# Designing a minibinder against the ribonuclease VapC

We begin with an 89-residue minibinder that rests its second and third helices against our target, the ribonuclease VapC from Pseudomonadota.

Target: MVIVLDTNLLVRLLARDDEEQASRVAALLEDRSAFVPLSVLLETEWVLRSVYGLGPSAVTAAFRKLLGLAGVSAEAPGRIAQALRWYEQGFDFAGALHLATAVEVGADALATFDDKLRHLAARHSAGRVIEP

Starting design: SEDEEDAAIQAELAAQSEILLADPDSGIDINKVLHGLFLLVIKAHRKGNKALLKAAIKDFQKIRALNIRLKRERRLMERKYGPDYFANQ

Predicted starting complex, target first:
Amino acid sequence: MVIVLDTNLLVRLLARDDEEQASRVAALLEDRSAFVPLSVLLETEWVLRSVYGLGPSAVTAAFRKLLGLAGVSAEAPGRIAQALRWYEQGFDFAGALHLATAVEVGADALATFDDKLRHLAARHSAGRVIEP
Amino acid sequence: SEDEEDAAIQAELAAQSEILLADPDSGIDINKVLHGLFLLVIKAHRKGNKALLKAAIKDFQKIRALNIRLKRERRLMERKYGPDYFANQ
């Protein structure tokens, strides 16, 4: 049986600030395979950062631990892995995912108004980013 | 309407939060309030309701900080006076 995890369940599991709810999510996964969409990971990172105040290192560790669990798989795992490497280097997570997407599909560049993303991409030789 | 329901939920959670902050022994279940606020934050974020989102995050963070403090104080009292201290109160 395969289920898709929504953000609220994922946050319960990762933040564990409500042990009863976290245990209910863990029990749900004992006999099920779980799939984590990119959209849920994006929303989860936002919650962990904006609501719980977690930094990139803590979020990355949580995501890598989650995605290393048996029975848990994610949409585009190679893209996520690359995005997490850039995230640790100071990229915002959404920007890192967009850049990883551009590289994966063979695009010539990611176009954005985000000057920080363009600067970081150049500094880390992470892919071509242009301003329109 | 859904907006009226969301506003009612927010108003009740805010009222319960004020009571908890003023009197943590009020009988209000702090974990239920935290869970309700948590779900409201996600709902408000998805709907793009910035005012609701800001209010829900503020209350969530305050009640979460209170809950962490209460758990720490409970562990300290149990450590000092024994694990049965709160069972006998």
């Amino acid at each position: 049986m395969v289920i898709v995890l929504d953000t609220n369940l994922l946050v319960r599991l990762l933040a564990r600030d409500d042990e009863e709810q976290a245990s209910r999510v863990a029990a749900l996964l004992e006999d099920r395979s779980a799939f984590v969409p990119l959209s849920v990971l994006l929303e989860t990172e936002w919650v962990l950062r904006s609501v719980y105040g977690l930094g990139p290192s803590a979020v990355t560790a949580a995501f890598r631990k989650l995605l290393g669990l048996a029975g848990v798989s994610a949409e585009a795992p190679g893209r996520i892995a690359q995005a997490l490497r850039w995230y640790e280097q100071g990229f915002d997570f959404a920007g890192a995912l967009h850049l990883a997407t551009a590289v994966e599909v063979g695009a010539d560049a990611l176009a954005t108004f985000d000057d920080k993303l363009r600067h970081l991409a150049a500094r880390h030789s992470a892919g071509r980013v242009i301003e329109p | 309407s859904e907006d009226e329901e969301d506003a009612a939920i927010q108003a009740e959670l805010a009222a319960q939060s004020e009571i908890l902050l003023a009197d943590p022994d009020s009988g209000i279940d702090i974990n239920k309030v935290l869970h309700g606020l948590f779900l409201l934050v996600i709902k408000a974020h998805r709907k793009g309701n910035k005012a609701l989102l800001k209010a829900a995050i503020k209350d969530f963070q305050k009640i979460r900080a209170l809950n962490i403090r209460l758990k720490r104080e409970r562990r300290l009292m149990e450590r000092k006076y024994g694990p049965d201290y709160f069972a006998n109160q």

Every structure and outcome here comes from computation rather than experiment.

On binder helix 2, F38, L39 and I42 gather around target N8, V41 and H45 lie against target W46, and R46 forms salt bridges with target D6 and E43. Helix 3 covers the target's W46, V51 and Y52 with L53, I57 and F60. Further along, binder Q61 hydrogen-bonds to the target backbone and R64 pairs with target D17. This is our first working design, and a mutant replaces it only by ranking better.

Mutant 1. I42S ranks far worse. The isoleucine on helix 2 sits against target N8, and with serine the binder can no longer be placed with confidence. A small polar side chain probably leaves too much of this space unfilled.

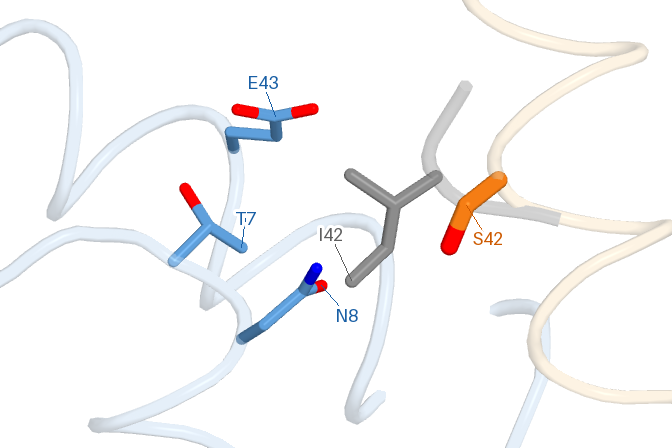
I42S is shown near target T7, N8 and E43, with the old side chain gray, the new one orange and target residues blue. Only one of the repeated predictions is pictured each time, with dashes for its possible hydrogen bonds; the text follows the consensus of the predictions, so the two can differ.

Mutant 2. E73Y leaves the ranking about the same. Neither side chain at this helix 3 position makes a lasting contact with the target, and we keep the glutamate.

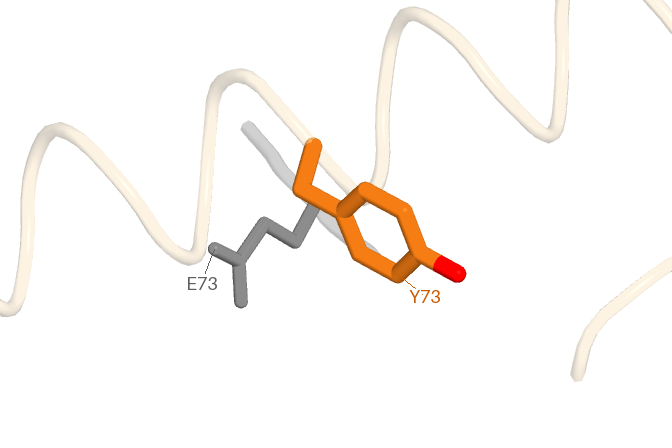
E73Y has no target residue close enough to draw.

Mutant 3. With H35N and H45R together, predicted affinity increases. Both are on helix 2. H35 only grazes target R12 and Q21, whereas asparagine hydrogen-bonds to both. At position 45, arginine keeps the histidine's packing against target E43 and W46, and its positive charge adds a salt bridge to E43. Either change could be responsible, and both enter the working design.

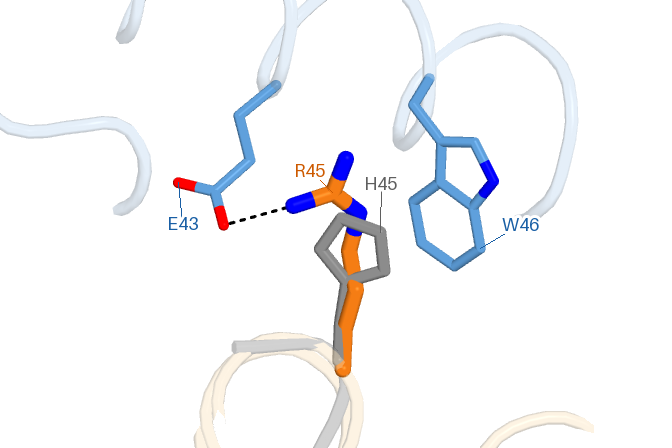
H45R is shown beside target E43 and W46.

Mutant 4. R45Q ranks worse. Glutamine still lies against target W46 but loses both the packing and the salt bridge with E43. This suggests that a long, positive side chain suits this acidic neighbor better than a shorter, neutral one.

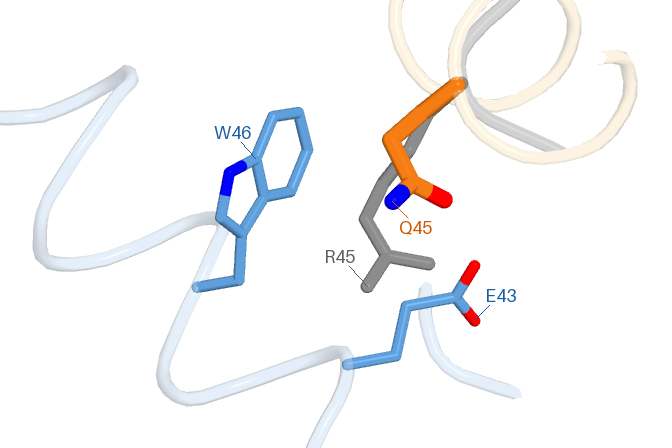
Target E43 and W46 appear alongside R45Q.

Mutant 5. Predicted affinity decreases with R64K, on helix 3. In this comparison both side chains rest against target Y52, so the contacts do not explain the loss. Positive charge alone is apparently not enough.

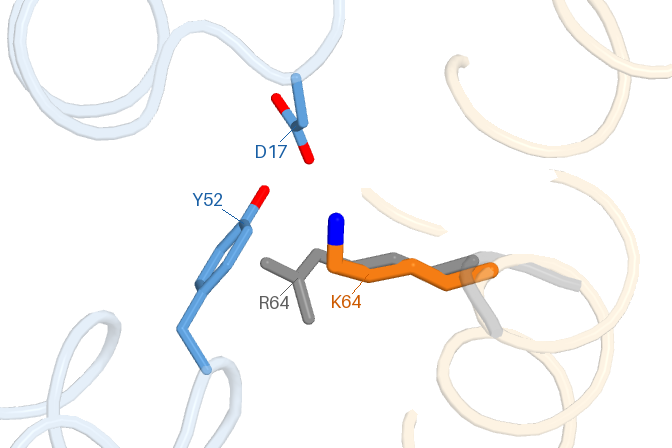
R64K is shown with target D17 and Y52.

Mutant 6. F38G ranks worse. The phenylalanine ring reaches from helix 2 to target N8, V11 and R12, while glycine keeps none of these contacts. Binder R45 also stops packing against target E43. The likely cost is a gap in the interface, perhaps compounded by glycine's tendency to loosen helices.

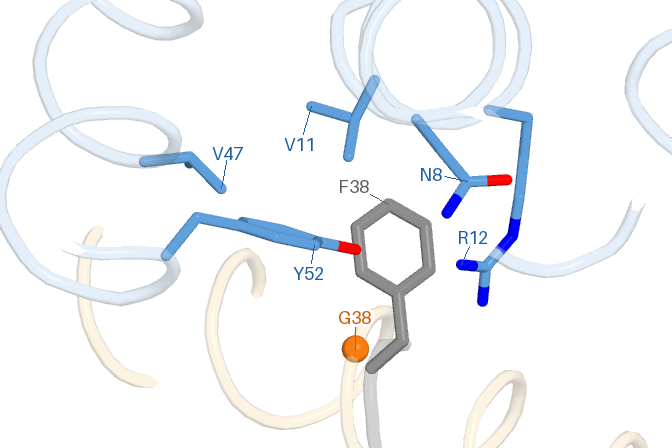
F38G is seen among target N8, V11, R12, V47 and Y52.

Mutant 7. L39I makes little difference to the ranking. Isoleucine weakens this helix 2 position's contact with target N8. Elsewhere, binder F38 gains packing against target V47, and binder N35 loses its hydrogen bond to target Q21. These shifts may cancel, and the change is not kept.

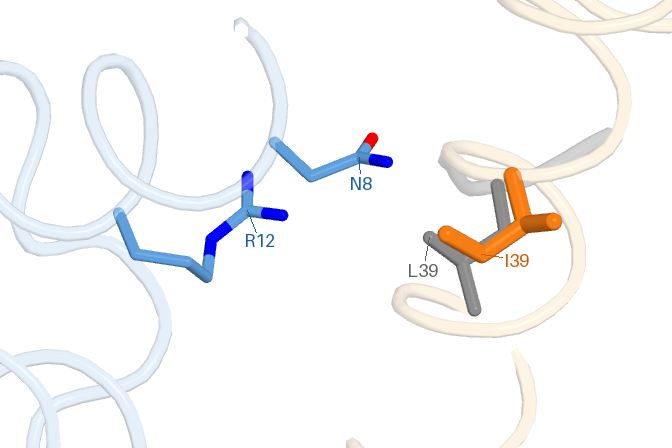
L39I is shown near target N8 and R12.

Mutant 8. For Q61M, predicted affinity decreases. The glutamine on helix 3 hydrogen-bonds to the backbone of target V51, while methionine merely brushes that residue. Methionine is similar in size but has no amide, so the missing bond is the probable cause.

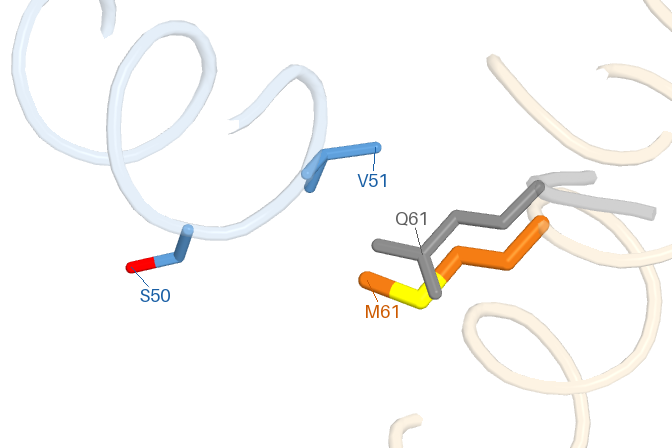
Target S50 and V51 are drawn beside Q61M.

Mutant 9. N67Q ranks about level with the working design. The asparagine on helix 3 has no consistent partner, and the longer glutamine reaches the backbone of target D17 with a hydrogen bond. An added bond need not improve a design, and we stay with asparagine.

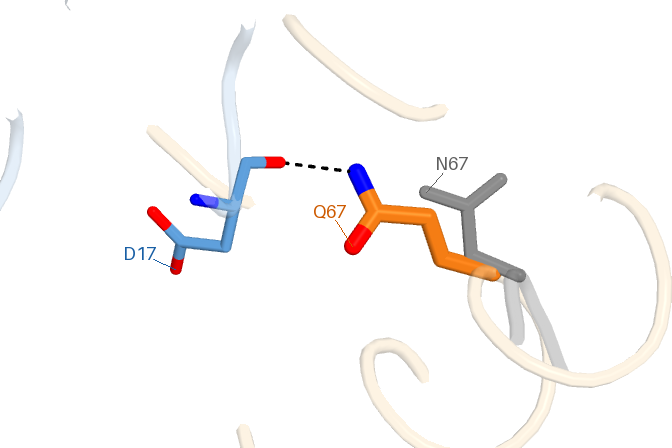
N67Q is shown with target D17.

Mutant 10. With R46Y, predicted affinity decreases sharply. The arginine on helix 2 bridges two target acids, D6 and E43, while tyrosine finds no stable contact. Binder F38 also loses its packing against target R12, as does binder R45 against target E43. This acidic patch seems to need a positive partner, which may steady neighboring contacts too.

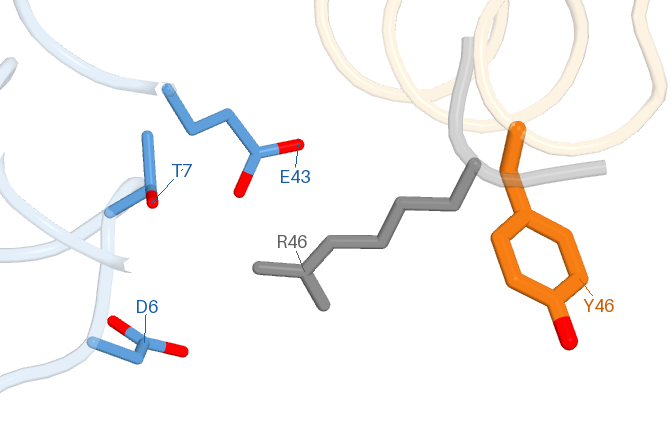
R46Y appears with target D6, T7 and E43.

Mutant 11. L39D ranks better. Leucine's packing against target N8 gives way to a salt bridge between aspartate and target R12. Binder F38 trades its contact with target R12 for V47, while binder N31 and R64 gain packing against the target's loop residues D18 and D17, respectively. Matching the nearby positive charge appears more useful than what leucine or isoleucine offers, and we carry D39 forward.

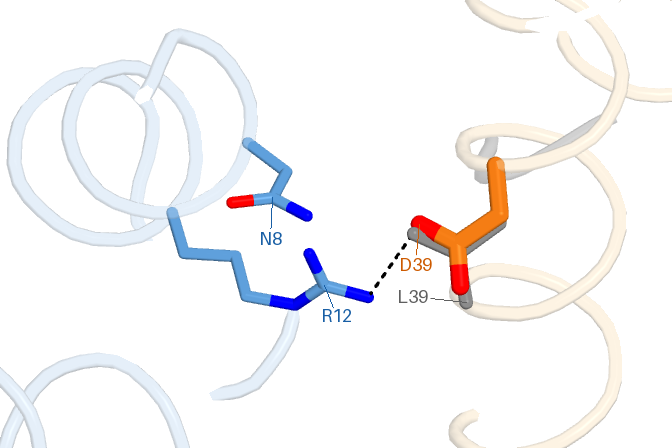
L39D is shown beside target N8 and R12.

Mutant 12. Predicted affinity increases with F38L. Phenylalanine touches target N8, V11 and V47, and leucine keeps only V11. Binder I42 gains packing against target N8, but binder R45 loses its salt bridge to target E43, and binder R64 its packing against target D17. The contacts give no clear explanation, though a smaller hydrophobic side chain may let the helix settle without leaving glycine's gap. L38 joins the working design.

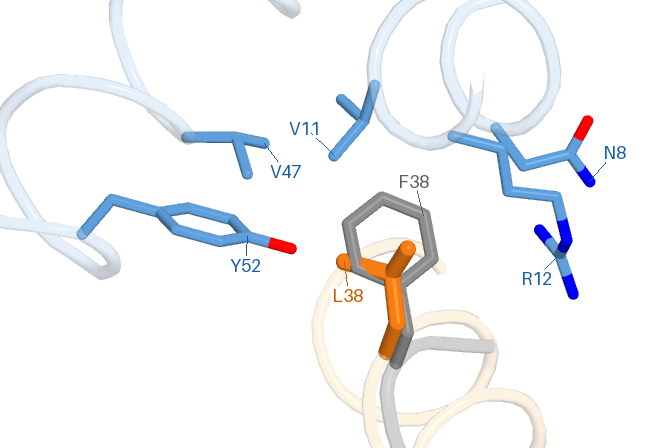
F38L is seen among target N8, V11, R12, V47 and Y52.

Mutant 13. R64S ranks far worse. In the working design, the arginine forms a salt bridge with target D17 and leans on Y52, and serine does neither. The effect reaches helix 2, where binder N35 loses contacts with target R12 and D18, and binder D39 loses its salt bridge. New contacts from binder L38 to target R12 and binder D39 to target N8 evidently fail to compensate.

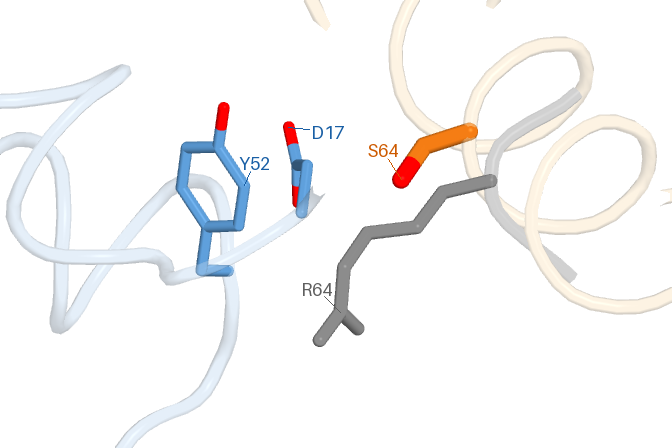
R64S is shown with target D17 and Y52.

Mutant 14. R64A brings a large decrease in predicted affinity. Alanine also loses target D17 and Y52, and the salt bridge from binder D39 to target R12 disappears again, although binder N35 gains a hydrogen bond to R12. Since alanine suits helices well, the problem is probably the loss of arginine's reach and its flat, charged tip.

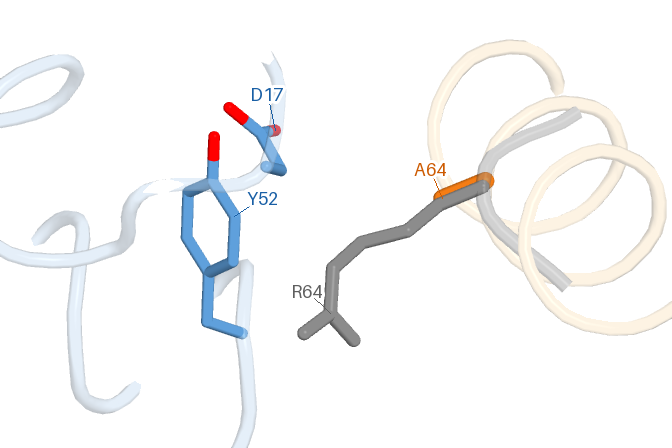
Target D17 and Y52 appear alongside R64A.

Mutant 15. F60Y and N67K, made together on helix 3, rank worse. Tyrosine keeps the ring's packing against target V51 and Y52 and adds hydrogen bonds to D17 and Y52. Lysine bonds to the backbone of target D17, as the asparagine now does, but binder K71 loses its own bond there. Burying a hydroxyl or crowding two lysines could be costly, and we cannot separate the two changes.

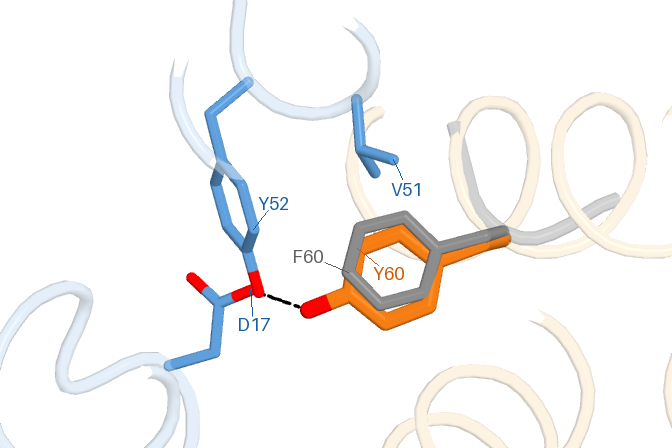
F60Y is shown with target D17, V51 and Y52.

Mutant 16. With I42E, predicted affinity decreases steeply. Isoleucine's packing against target T7 and N8 is replaced by a hydrogen bond to N8. Binder R45 regains its salt bridge, but binder N35 and L38 lose their packing against target R12 and V11, respectively. Taken with the serine result, this suggests that position 42 needs nonpolar bulk.

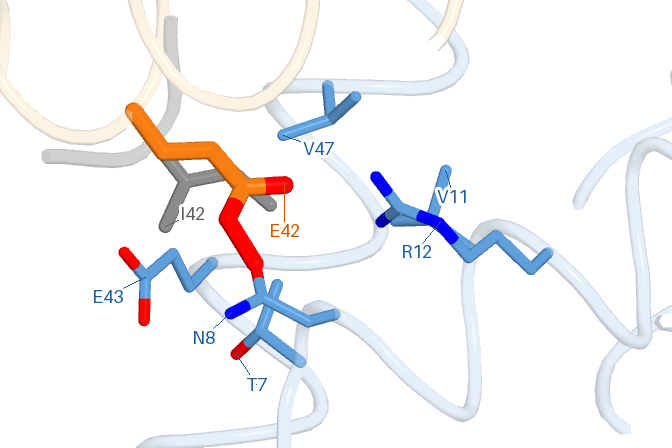
I42E is seen among target T7, N8, V11, R12, E43 and V47.

Mutant 17. N31L leaves predicted affinity essentially unchanged. Both side chains rest against target D18 from helix 2, and binder L34 gains a contact with target D17. The position seems to accept either chemistry, and we keep asparagine.

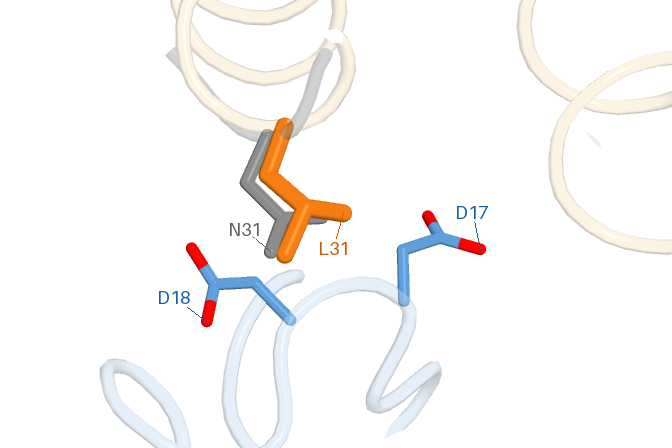
N31L is shown near target D17 and D18.

The best design overall is mutant 12, which carries H35N, F38L, D39 in place of leucine, and H45R. It ranks far better than the start, and its interface is predicted with confidence.

Final design: SEDEEDAAIQAELAAQSEILLADPDSGIDINKVLNGLLDLVIKARRKGNKALLKAAIKDFQKIRALNIRLKRERRLMERKYGPDYFANQ

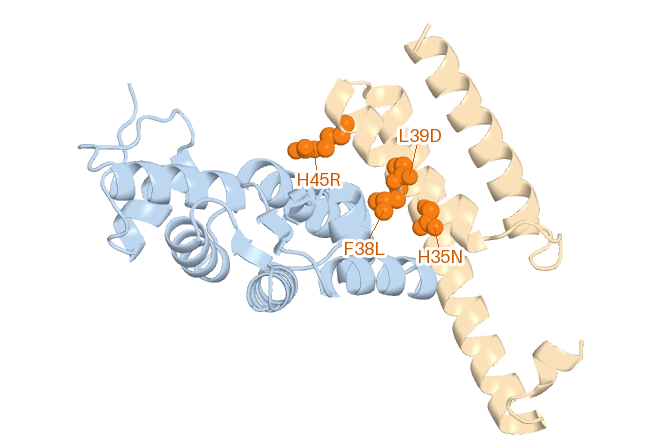
The final complex shows the target in pale blue and the binder in pale orange, with side chains that differ from the start as orange spheres.

So what does this target want from a binder? The predictions most strongly favor hydrophobic isoleucine at position 42 against target T7 and N8, arginine at 46 for target D6 and E43, and arginine at 64 for target D17 and Y52. Around these, they favor leucine at 38 against target V11, aspartate at 39 opposite target R12, and glutamine at 61 for the backbone of target V51. Binder N35 and R45 are favored as a pair, with arginine preferred to glutamine at 45. Binder V41, L53, I57 and F60 provide a nonpolar cover for target W46, V51 and Y52, though none is tested alone.

The predictions argue against putting polar residues at 42, replacing the arginine at 46 with a neutral ring, shortening 64 even to lysine, stripping 38 down to glycine, or removing the amide at 61. They also caution against choosing a change simply because it adds hydrogen bonds.